Designing a minibinder against a bacterial YgiT-type zinc finger protein

Target sequence: MTKPCSKCKGEMSMQILDPFHGEEGDLKLSVQQMPSLICSQGHKRFIHIEFAAQLMDLMASPETFSSIPGAAKKGLFRKHYHCPGCDVELPASPTGRETLEVVADLSNAEPFKVVIEVPVFQCSGCGKVSIHSAEESGRLAFKATEHAYRSIDIHPT

Starting minibinder: MTEKEKKQLRALKSGRLFLKFEDAPKRIFSPEDVDEMYEEYEELFNENGLDFEEAMEEFYKNQ

Modelled complex:
Amino acid sequence: MTKPCSKCKGEMSMQILDPFHGEEGDLKLSVQQMPSLICSQGHKRFIHIEFAAQLMDLMASPETFSSIPGAAKKGLFRKHYHCPGCDVELPASPTGRETLEVVADLSNAEPFKVVIEVPVFQCSGCGKVSIHSAEESGRLAFKATEHAYRSIDIHPT
Amino acid sequence: MTEKEKKQLRALKSGRLFLKFEDAPKRIFSPEDVDEMYEEYEELFNENGLDFEEAMEEFYKNQ
């Protein structure tokens, strides 16, 4: 038997959440089919103490963004980003988003998906797209995940 | 590595992620929820022979 709901003391059962969303800057994400413990009054809780952290670590990991090339960073004091292929300076603002589907295979849970719309910069010289870095995209995704958690008022375990 | 040391490492890893990201729990959860999280982590650390506040202060110091 799981711990009673800390808000209403009712029983909690595992349910699959409707898609929920987060964003940070130009990065957006949609968490799809994430499991949660939910009571009859609709209070939500992570299914175990490590769950929230595992998902956030996945979102922040550079490997998560490894399929999109990173820009060449130049300059000591003011950073400039250049196309990694042709070395043309990239636009100052994102020119679009690339969709990444990330499988979240967390402990003690069925796998679910996070769909991430990653801001990208299209090279004016060769037309290829890149991100600034996997580290920057990970920081945005981490914050977007915080926003997503807040948006559904999910509670720790 | 001993089984005790493996359990201690798992506990540290669980707490470290949230603290590494600048008090993420405080940005996500209510103060009441953060207090509950702290109590659960403190219990987990104590069960594995660790003091949660000491481990977290050492973590911050050695970042």
């Amino acid at each position: 038997m799981t711990k009673p709901c800390s808000k209403c003391k009712g029983e909690m059962s595992m349910q699959i959440l409707d898609p929920f969303h987060g964003e940070e800057g130009d990065l957006k994400l949609s968490v799809q089919q994430m499991p949660s413990l939910i009571c009859s009054q609709g209070h939500k809780r992570f299914i175990h103490i490590e769950f929230a952290a595992q998902l956030m670590d996945l979102m922040a990991s550079p490997e998560t963004f490894s399929s999109i090339p990173g820009a060449a960073k130049k300059g000591l004091f003011r950073k400039h980003y250049h196309c990694p292929g042709c070395d043309v300076e990239l636009p100052a603002s994102p020119t679009g988003r690339e969709t990444l589907e990330v499988v979240a295979d967390l402990s003690n849970a069925e796998p679910f998906k996070v769909v991430i719309e990653v801001p990208v910069f299209q090279c004016s010289g060769c037309g290829k797209v890149s991100i600034h870095s996997a580290e920057e995209s990970g920081r945005l995704a981490f914050k977007a995940t915080e926003h997503a958690y807040r948006s559904i008022d999910i509670h720790p375990t | 590595m001993t089984e005790k040391e493996k359990k201690q490492l798992r506990a540290l890893k669980s707490g470290r992620l949230f603290l590494k990201f600048e008090d993420a729990p405080k940005r996500i959860f209510s103060p009441e929820d953060v207090d509950e999280m702290y109590e659960e982590y403190e219990e987990l650390f104590n069960e594995n022979g660790l003091d949660f506040e000491e481990a977290m202060e050492e973590f911050y110091k050695n970042q």

Every structure described here, and every gain, loss or tie, is a computational estimate rather than a measurement.

Design 1. Ala24His/Arg27Gln/Met37Leu was computed to be strongly unfavorable, and no reliable complex emerged. In the starting binder, Ala24 rested against target Phe142, Met37 lay on target Pro156, and Arg27 formed a salt bridge with target Glu146 despite the like charge of nearby Lys143. Glutamine gave up that charge pairing and histidine may have crowded Phe142, but the effects could not be separated.

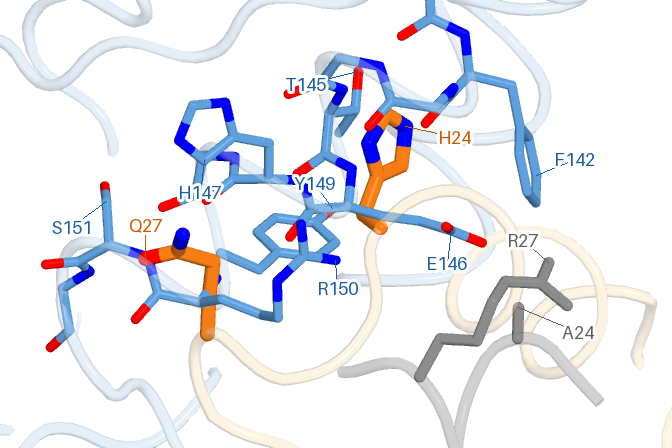
Arg27Gln and Ala24His overlaid on the earlier pose near target Phe142, Lys143 and Glu146, with old side chains gray, new ones orange and target residues blue. Throughout, dashed lines are the polar contacts of just the one model drawn; some don't hold up in repeat predictions, and the text doesn't count them.

Design 2. With Asp33Lys/Glu36Asn, predicted affinity was far lower, and the binder could not be placed with confidence. Its Asp33 had paired with target Lys7, hydrogen-bonded to His155 and leaned on His155 and Pro156, whereas Glu36 only grazed the target. A long, positive side chain facing target Lys7 was the likelier problem.

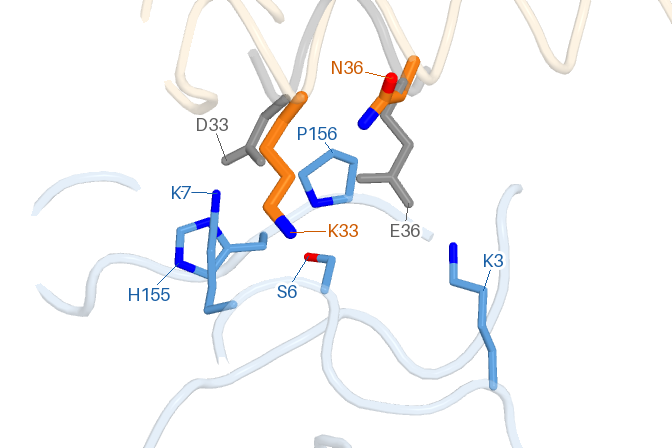
Asp33Lys and Glu36Asn overlaid on the earlier pose beside target Lys3, Lys7, His155 and Pro156.

Design 3. Arg10Gln/Ala24Glu scored far below the starting binder and gave no dependable pose. Binder Arg10 had no lasting target contact, so suspicion fell on position 24. Glutamate there would bring extra bulk and a negative charge to the ring of target Phe142, not far from the acidic Glu146.

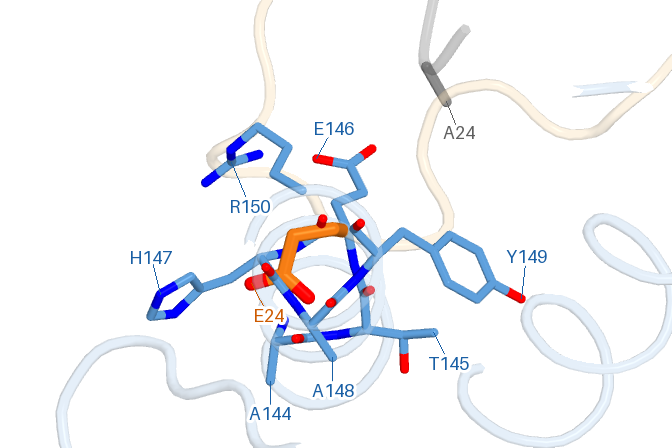
Ala24Glu overlaid on the earlier pose near target Thr145, Glu146 and Tyr149.

Design 4. Leu12Ile/Asp33Ala was predicted to be highly beneficial and became the working design. Binder position 12 stayed clear of the target. Ala33 gave up the salt bridge to target Lys7 and the hydrogen bond to His155 but still nestled against His155 and Pro156. Elsewhere, binder Glu40 gained a hydrogen bond to target Thr157, and Phe29 lost contact with His155. Burying a carboxylate costs it its surrounding water, so a small nonpolar group may have suited this spot better, although Ile12 could also have contributed.

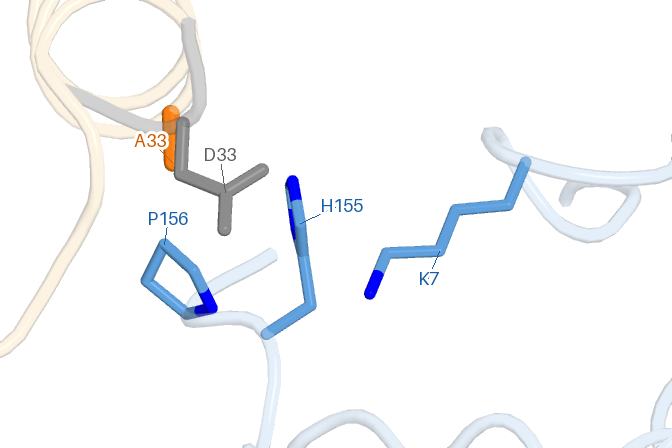
Asp33Ala with target Lys7, His155 and Pro156.

Design 5. Ile28Gln/Glu36Leu was expected to hurt badly, and the modelled complex became uncertain. In the working design, binder Ile28 sat among target Met56, Glu146 and Tyr149, while Glu36 lay against His155. Putting a polar amide into the largely hydrophobic site around Ile28 was a plausible cause, though Leu36 was not tested alone.

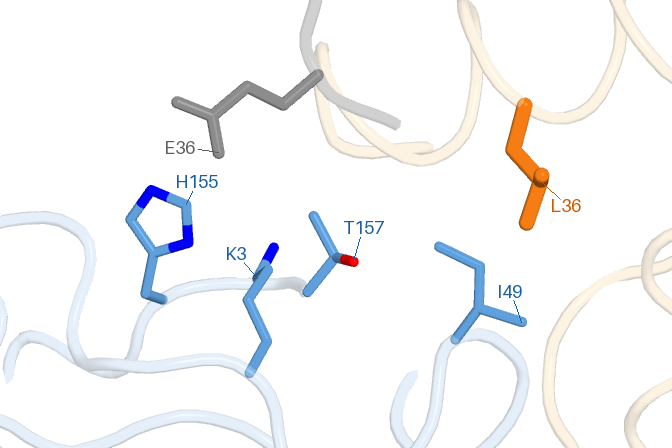
Glu36Leu overlaid on the earlier pose near target Lys3, His155 and Thr157.

Design 6. Leu17Ile/Ala24Val/Phe29Leu was computed to be very unfavorable, leaving no trustworthy pose. Binder Leu17 had covered target Ala53, Gln54 and Asp57, Ala24 had met Phe142, and Phe29 had reached Phe46 and Pro156. All the replacements were hydrophobic, which suggested that shape mattered too. Isoleucine and valine branch close to the backbone and fit helices less comfortably, while leucine lacks the broad face of an aromatic ring.

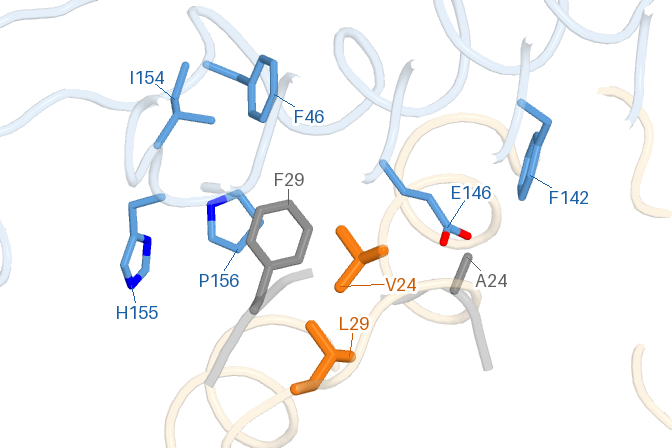
Phe29Leu and Ala24Val overlaid on the earlier pose with target Phe46, Phe142 and Pro156.

Design 7. Predicted affinity was much lower for Leu17Asn/Glu36Lys. Binder Asn17 kept none of leucine's contacts with target Ala53, Gln54 and Asp57, and Lys36 merely brushed Thr157 where glutamate had rested on His155. The whole binder shifted: its Ser14 moved from target Glu50 to Asp57, its Phe18 met Ala53, and its Lys20 lost a salt bridge to Asp57. Leu17 may have acted as a hydrophobic anchor that held the first helix in register.

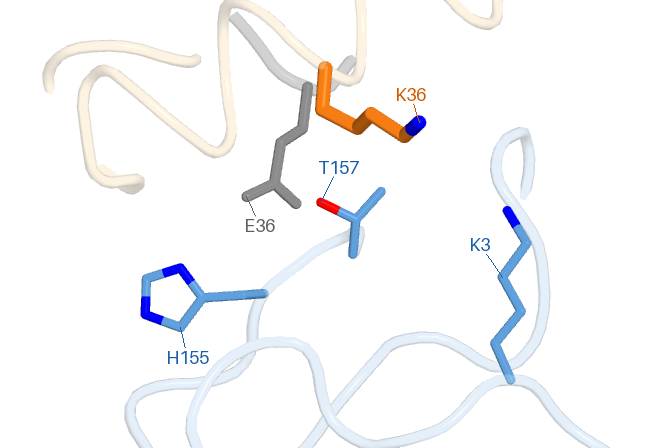
Glu36Lys with target Lys3, His155 and Thr157.

Design 8. Phe21Ile/Arg27Tyr/Ile28Met scored well below the working design, with no convincing placement. Binder Phe21 had spanned target Ala53, Met56, Asp57 and Phe142, a reach that isoleucine would struggle to match. Tyr27 could not recreate the salt bridge to target Glu146, and a flexible methionine replaced the compact Ile28 beside target Met56 and Tyr149. Any of these could have been responsible.

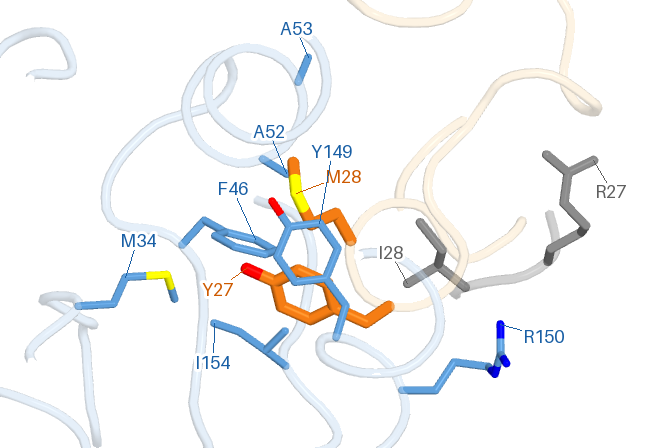
Arg27Tyr and Ile28Met overlaid on the earlier pose near target Phe46, Tyr149 and Arg150.

Design 9. Met37Phe/Glu40Met was predicted to be severely deleterious, and its binding mode was unresolved. Binder Met37 had lain on target Pro156, while Glu40 touched Ile49 and hydrogen-bonded to Thr157. A rigid ring may have fitted poorly at the target's C-terminal tail, and methionine was a poor substitute for a hydrogen-bonding carboxylate.

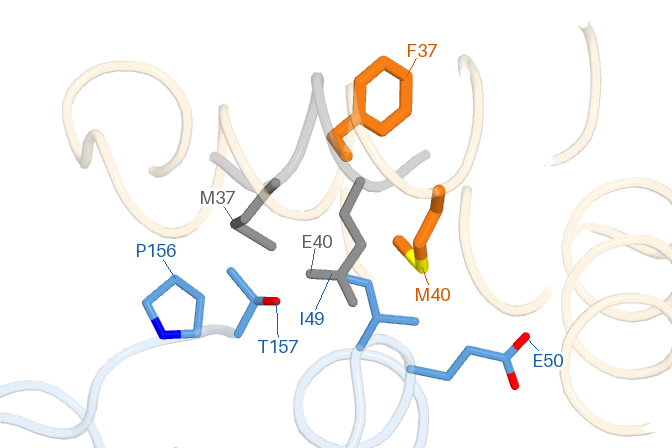
Glu40Met and Met37Phe overlaid on the earlier pose with target Ile49, Pro156 and Thr157.

Design 10. Pro25Leu/Met56Lys was expected to help, and both changes were carried forward. Binder Pro25 had made no stable contact, but Leu25 reached the target's Met56. The binder's own position 56, in its third helix, stayed off the interface. Binder Phe29 also picked up target Ile154, and Met37 picked up Thr157. Leucine probably extended the hydrophobic surface, and removing a proline may have steadied the first helix, though neither change was tried alone.

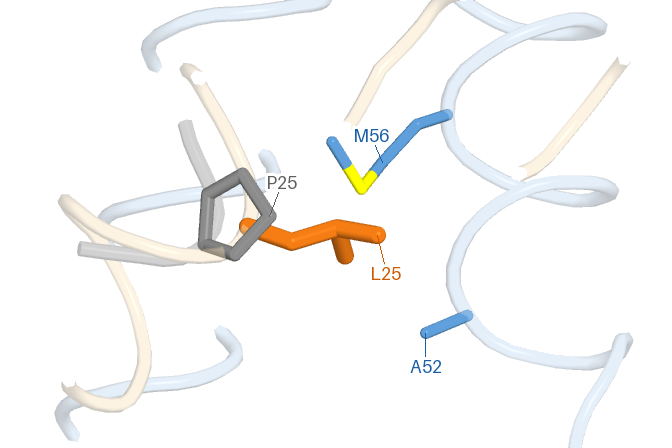
Pro25Leu with target Ala52 and Met56.

Design 11. Phe21Tyr/Lys26Tyr/Phe29Tyr was computed to be unfavorable. Binder Tyr21 added a hydrogen bond to target Asp57 but lost contact with target Met56, and position 26 remained away from the target. Tyr29 hydrogen-bonded to the backbone of target Ile154 and lay against His155 and Pro156, giving up phenylalanine's packing with Phe46 and Ile154. The new hydrogen bonds apparently did not repay the lost hydrophobic contact.

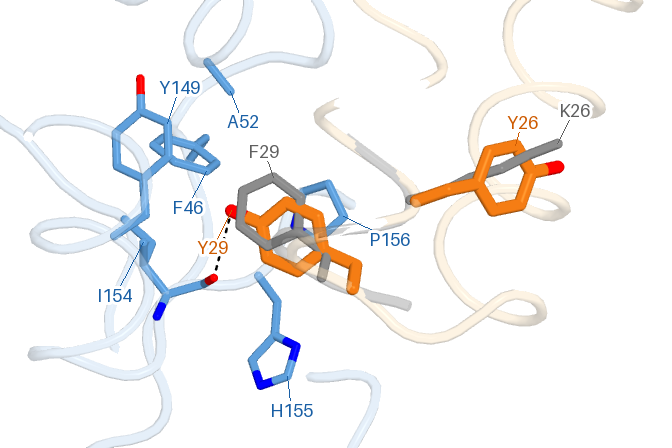
Phe29Tyr and Lys26Tyr with target Phe46, Ile154, His155 and Pro156.

Design 12. Lys7Ala/Phe21Tyr/Glu54Lys scored above the working design and replaced it. Binder positions 7 and 54 had no steady target contact before or after. This time Tyr21 preserved the ring's contacts with target Ala53, Met56, Asp57 and Phe142 while hydrogen-bonding to Asp57. The hydroxyl thus seemed useful when packing stayed intact, which pointed to Tyr29 or Tyr26 as the trouble in design 11. Indirect help from binder Ala7 or Lys54 remained possible.

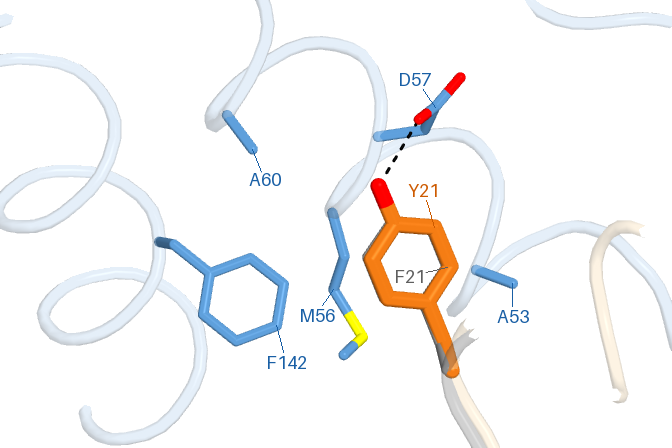
Phe21Tyr with target Ala53, Met56, Asp57 and Phe142.

Design 13. Met37Ala/Tyr41Phe was expected to hurt substantially. Binder Met37 had bridged target Ile49, Pro156 and Thr157, whereas alanine scarcely reached Thr157. Phe41 kept tyrosine's contact with Ile49. Farther away, binder Tyr21 and Leu25 both left target Met56, and Phe29 left Ala52. Shortening position 37 was the more likely cause, perhaps by opening a gap that unsettled the wider interface.

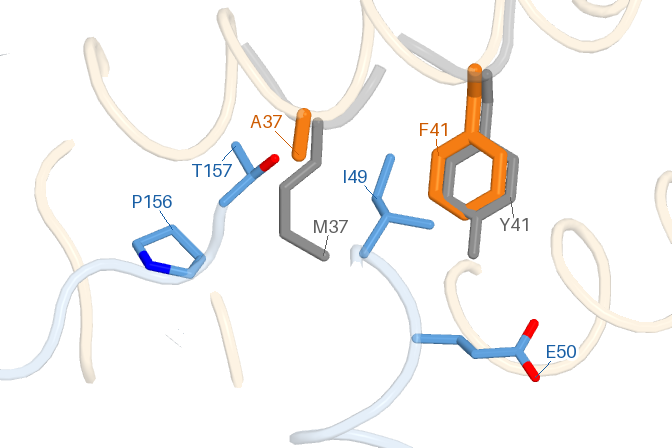
Met37Ala and Tyr41Phe with target Ile49, Pro156 and Thr157.

Design 14. For Leu17Val/Lys20Asp/Glu36Leu, predicted affinity was sharply lower. Binder Val17 held target Ala53 but no longer reached Gln54 or Asp57. Asp20 lost lysine's salt bridge to target Asp57, probably aided by repulsion between like charges. Leu36 settled on target Thr157, which glutamate had only skimmed. Binder Tyr21 and Leu25 slipped off target Met56, and Phe29 traded Ile154 for His155, consistent with a loosened first helix.

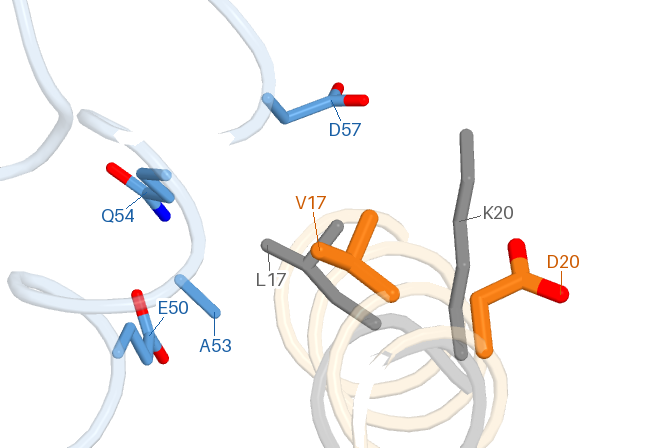
Leu17Val and Lys20Asp with target Ala53, Gln54 and Asp57.

Design 15. Ala24Asn/Glu36His/Tyr41Trp was predicted to be deleterious. Binder Asn24 still touched target Phe142, His36 lay on Thr157, and Trp41 reached Glu50 as well as Ile49. Binder Ser14 gained a hydrogen bond to target Gln54, and Phe29 met His155. However, Arg27 lost its salt bridge to target Glu146, and Tyr21 and Leu25 parted from target Met56. The larger residue at 24 may have pushed the helix outward, as might the earlier histidine, glutamate and valine, although none was tested alone.

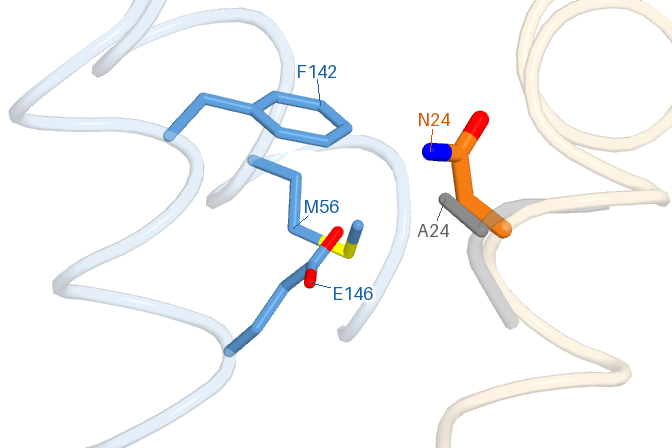
Ala24Asn with target Met56, Phe142 and Glu146.

Design 16. Phe29Val/Glu40Ala scored far below the working design. Binder Phe29 had filled a pocket lined by target Phe46, Ala52, Tyr149, Ile154 and Pro156, while valine reached only His155 and Pro156. Ala40 lost all of glutamate's interactions, including a salt bridge to target Lys3, a hydrogen bond to Thr157 and contact with Ile49. Binder Tyr21 and Leu25 also left target Met56, and Met37 left Thr157. Both truncations plausibly contributed.

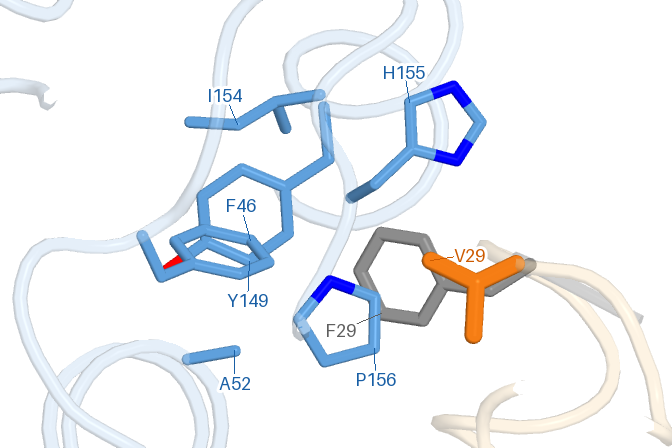
Phe29Val with target Phe46, Ala52, Tyr149, Ile154 and Pro156.

The best overall was design 12, which carried Lys7Ala/Leu12Ile/Phe21Tyr/Pro25Leu/Asp33Ala/Glu54Lys/Met56Lys. Its predicted affinity was far higher than that of the starting binder, and its interface was modelled with confidence.

Final sequence: MTEKEKAQLRAIKSGRLFLKYEDALKRIFSPEAVDEMYEEYEELFNENGLDFEKAKEEFYKNQ

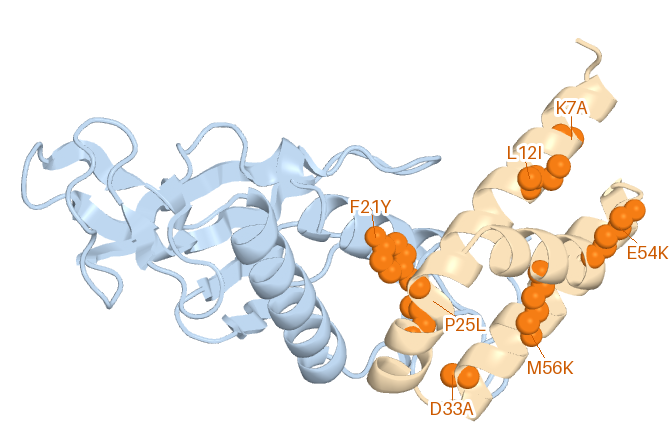
The final complex, with the target pale blue, the binder pale orange and side chains that differ from the start as orange spheres.

The predictions favored a closely fitted hydrophobic face on the binder's first helix: Leu17 over target Ala53, Tyr21 between target Met56 and Phe142, Leu25 and Ile28 against that same methionine, and Phe29 in the pocket by target Phe46 and Tyr149. On the second helix they favored a long, flexible Met37 across target Ile49 and Pro156, with Tyr41 alongside. Small side chains suited binder position 24, facing target Phe142, and position 33, facing His155 and Pro156. The preferred polar partners were binder Ser14 with target Glu50, Lys20 and Tyr21 with Asp57, Arg27 with Glu146, and Glu40 with Lys3 and Thr157.

Because changes always came in groups, these preferences remain inferences. The predictions argued against enlarging binder position 24, shortening or rebranching 17, making 28 polar, replacing the phenylalanine at 29 or the methionine at 37, putting lysine at 33, and removing or reversing the charges at 20, 27 and 40. They also disfavored gaining peripheral contacts at the expense of packing around target Met56.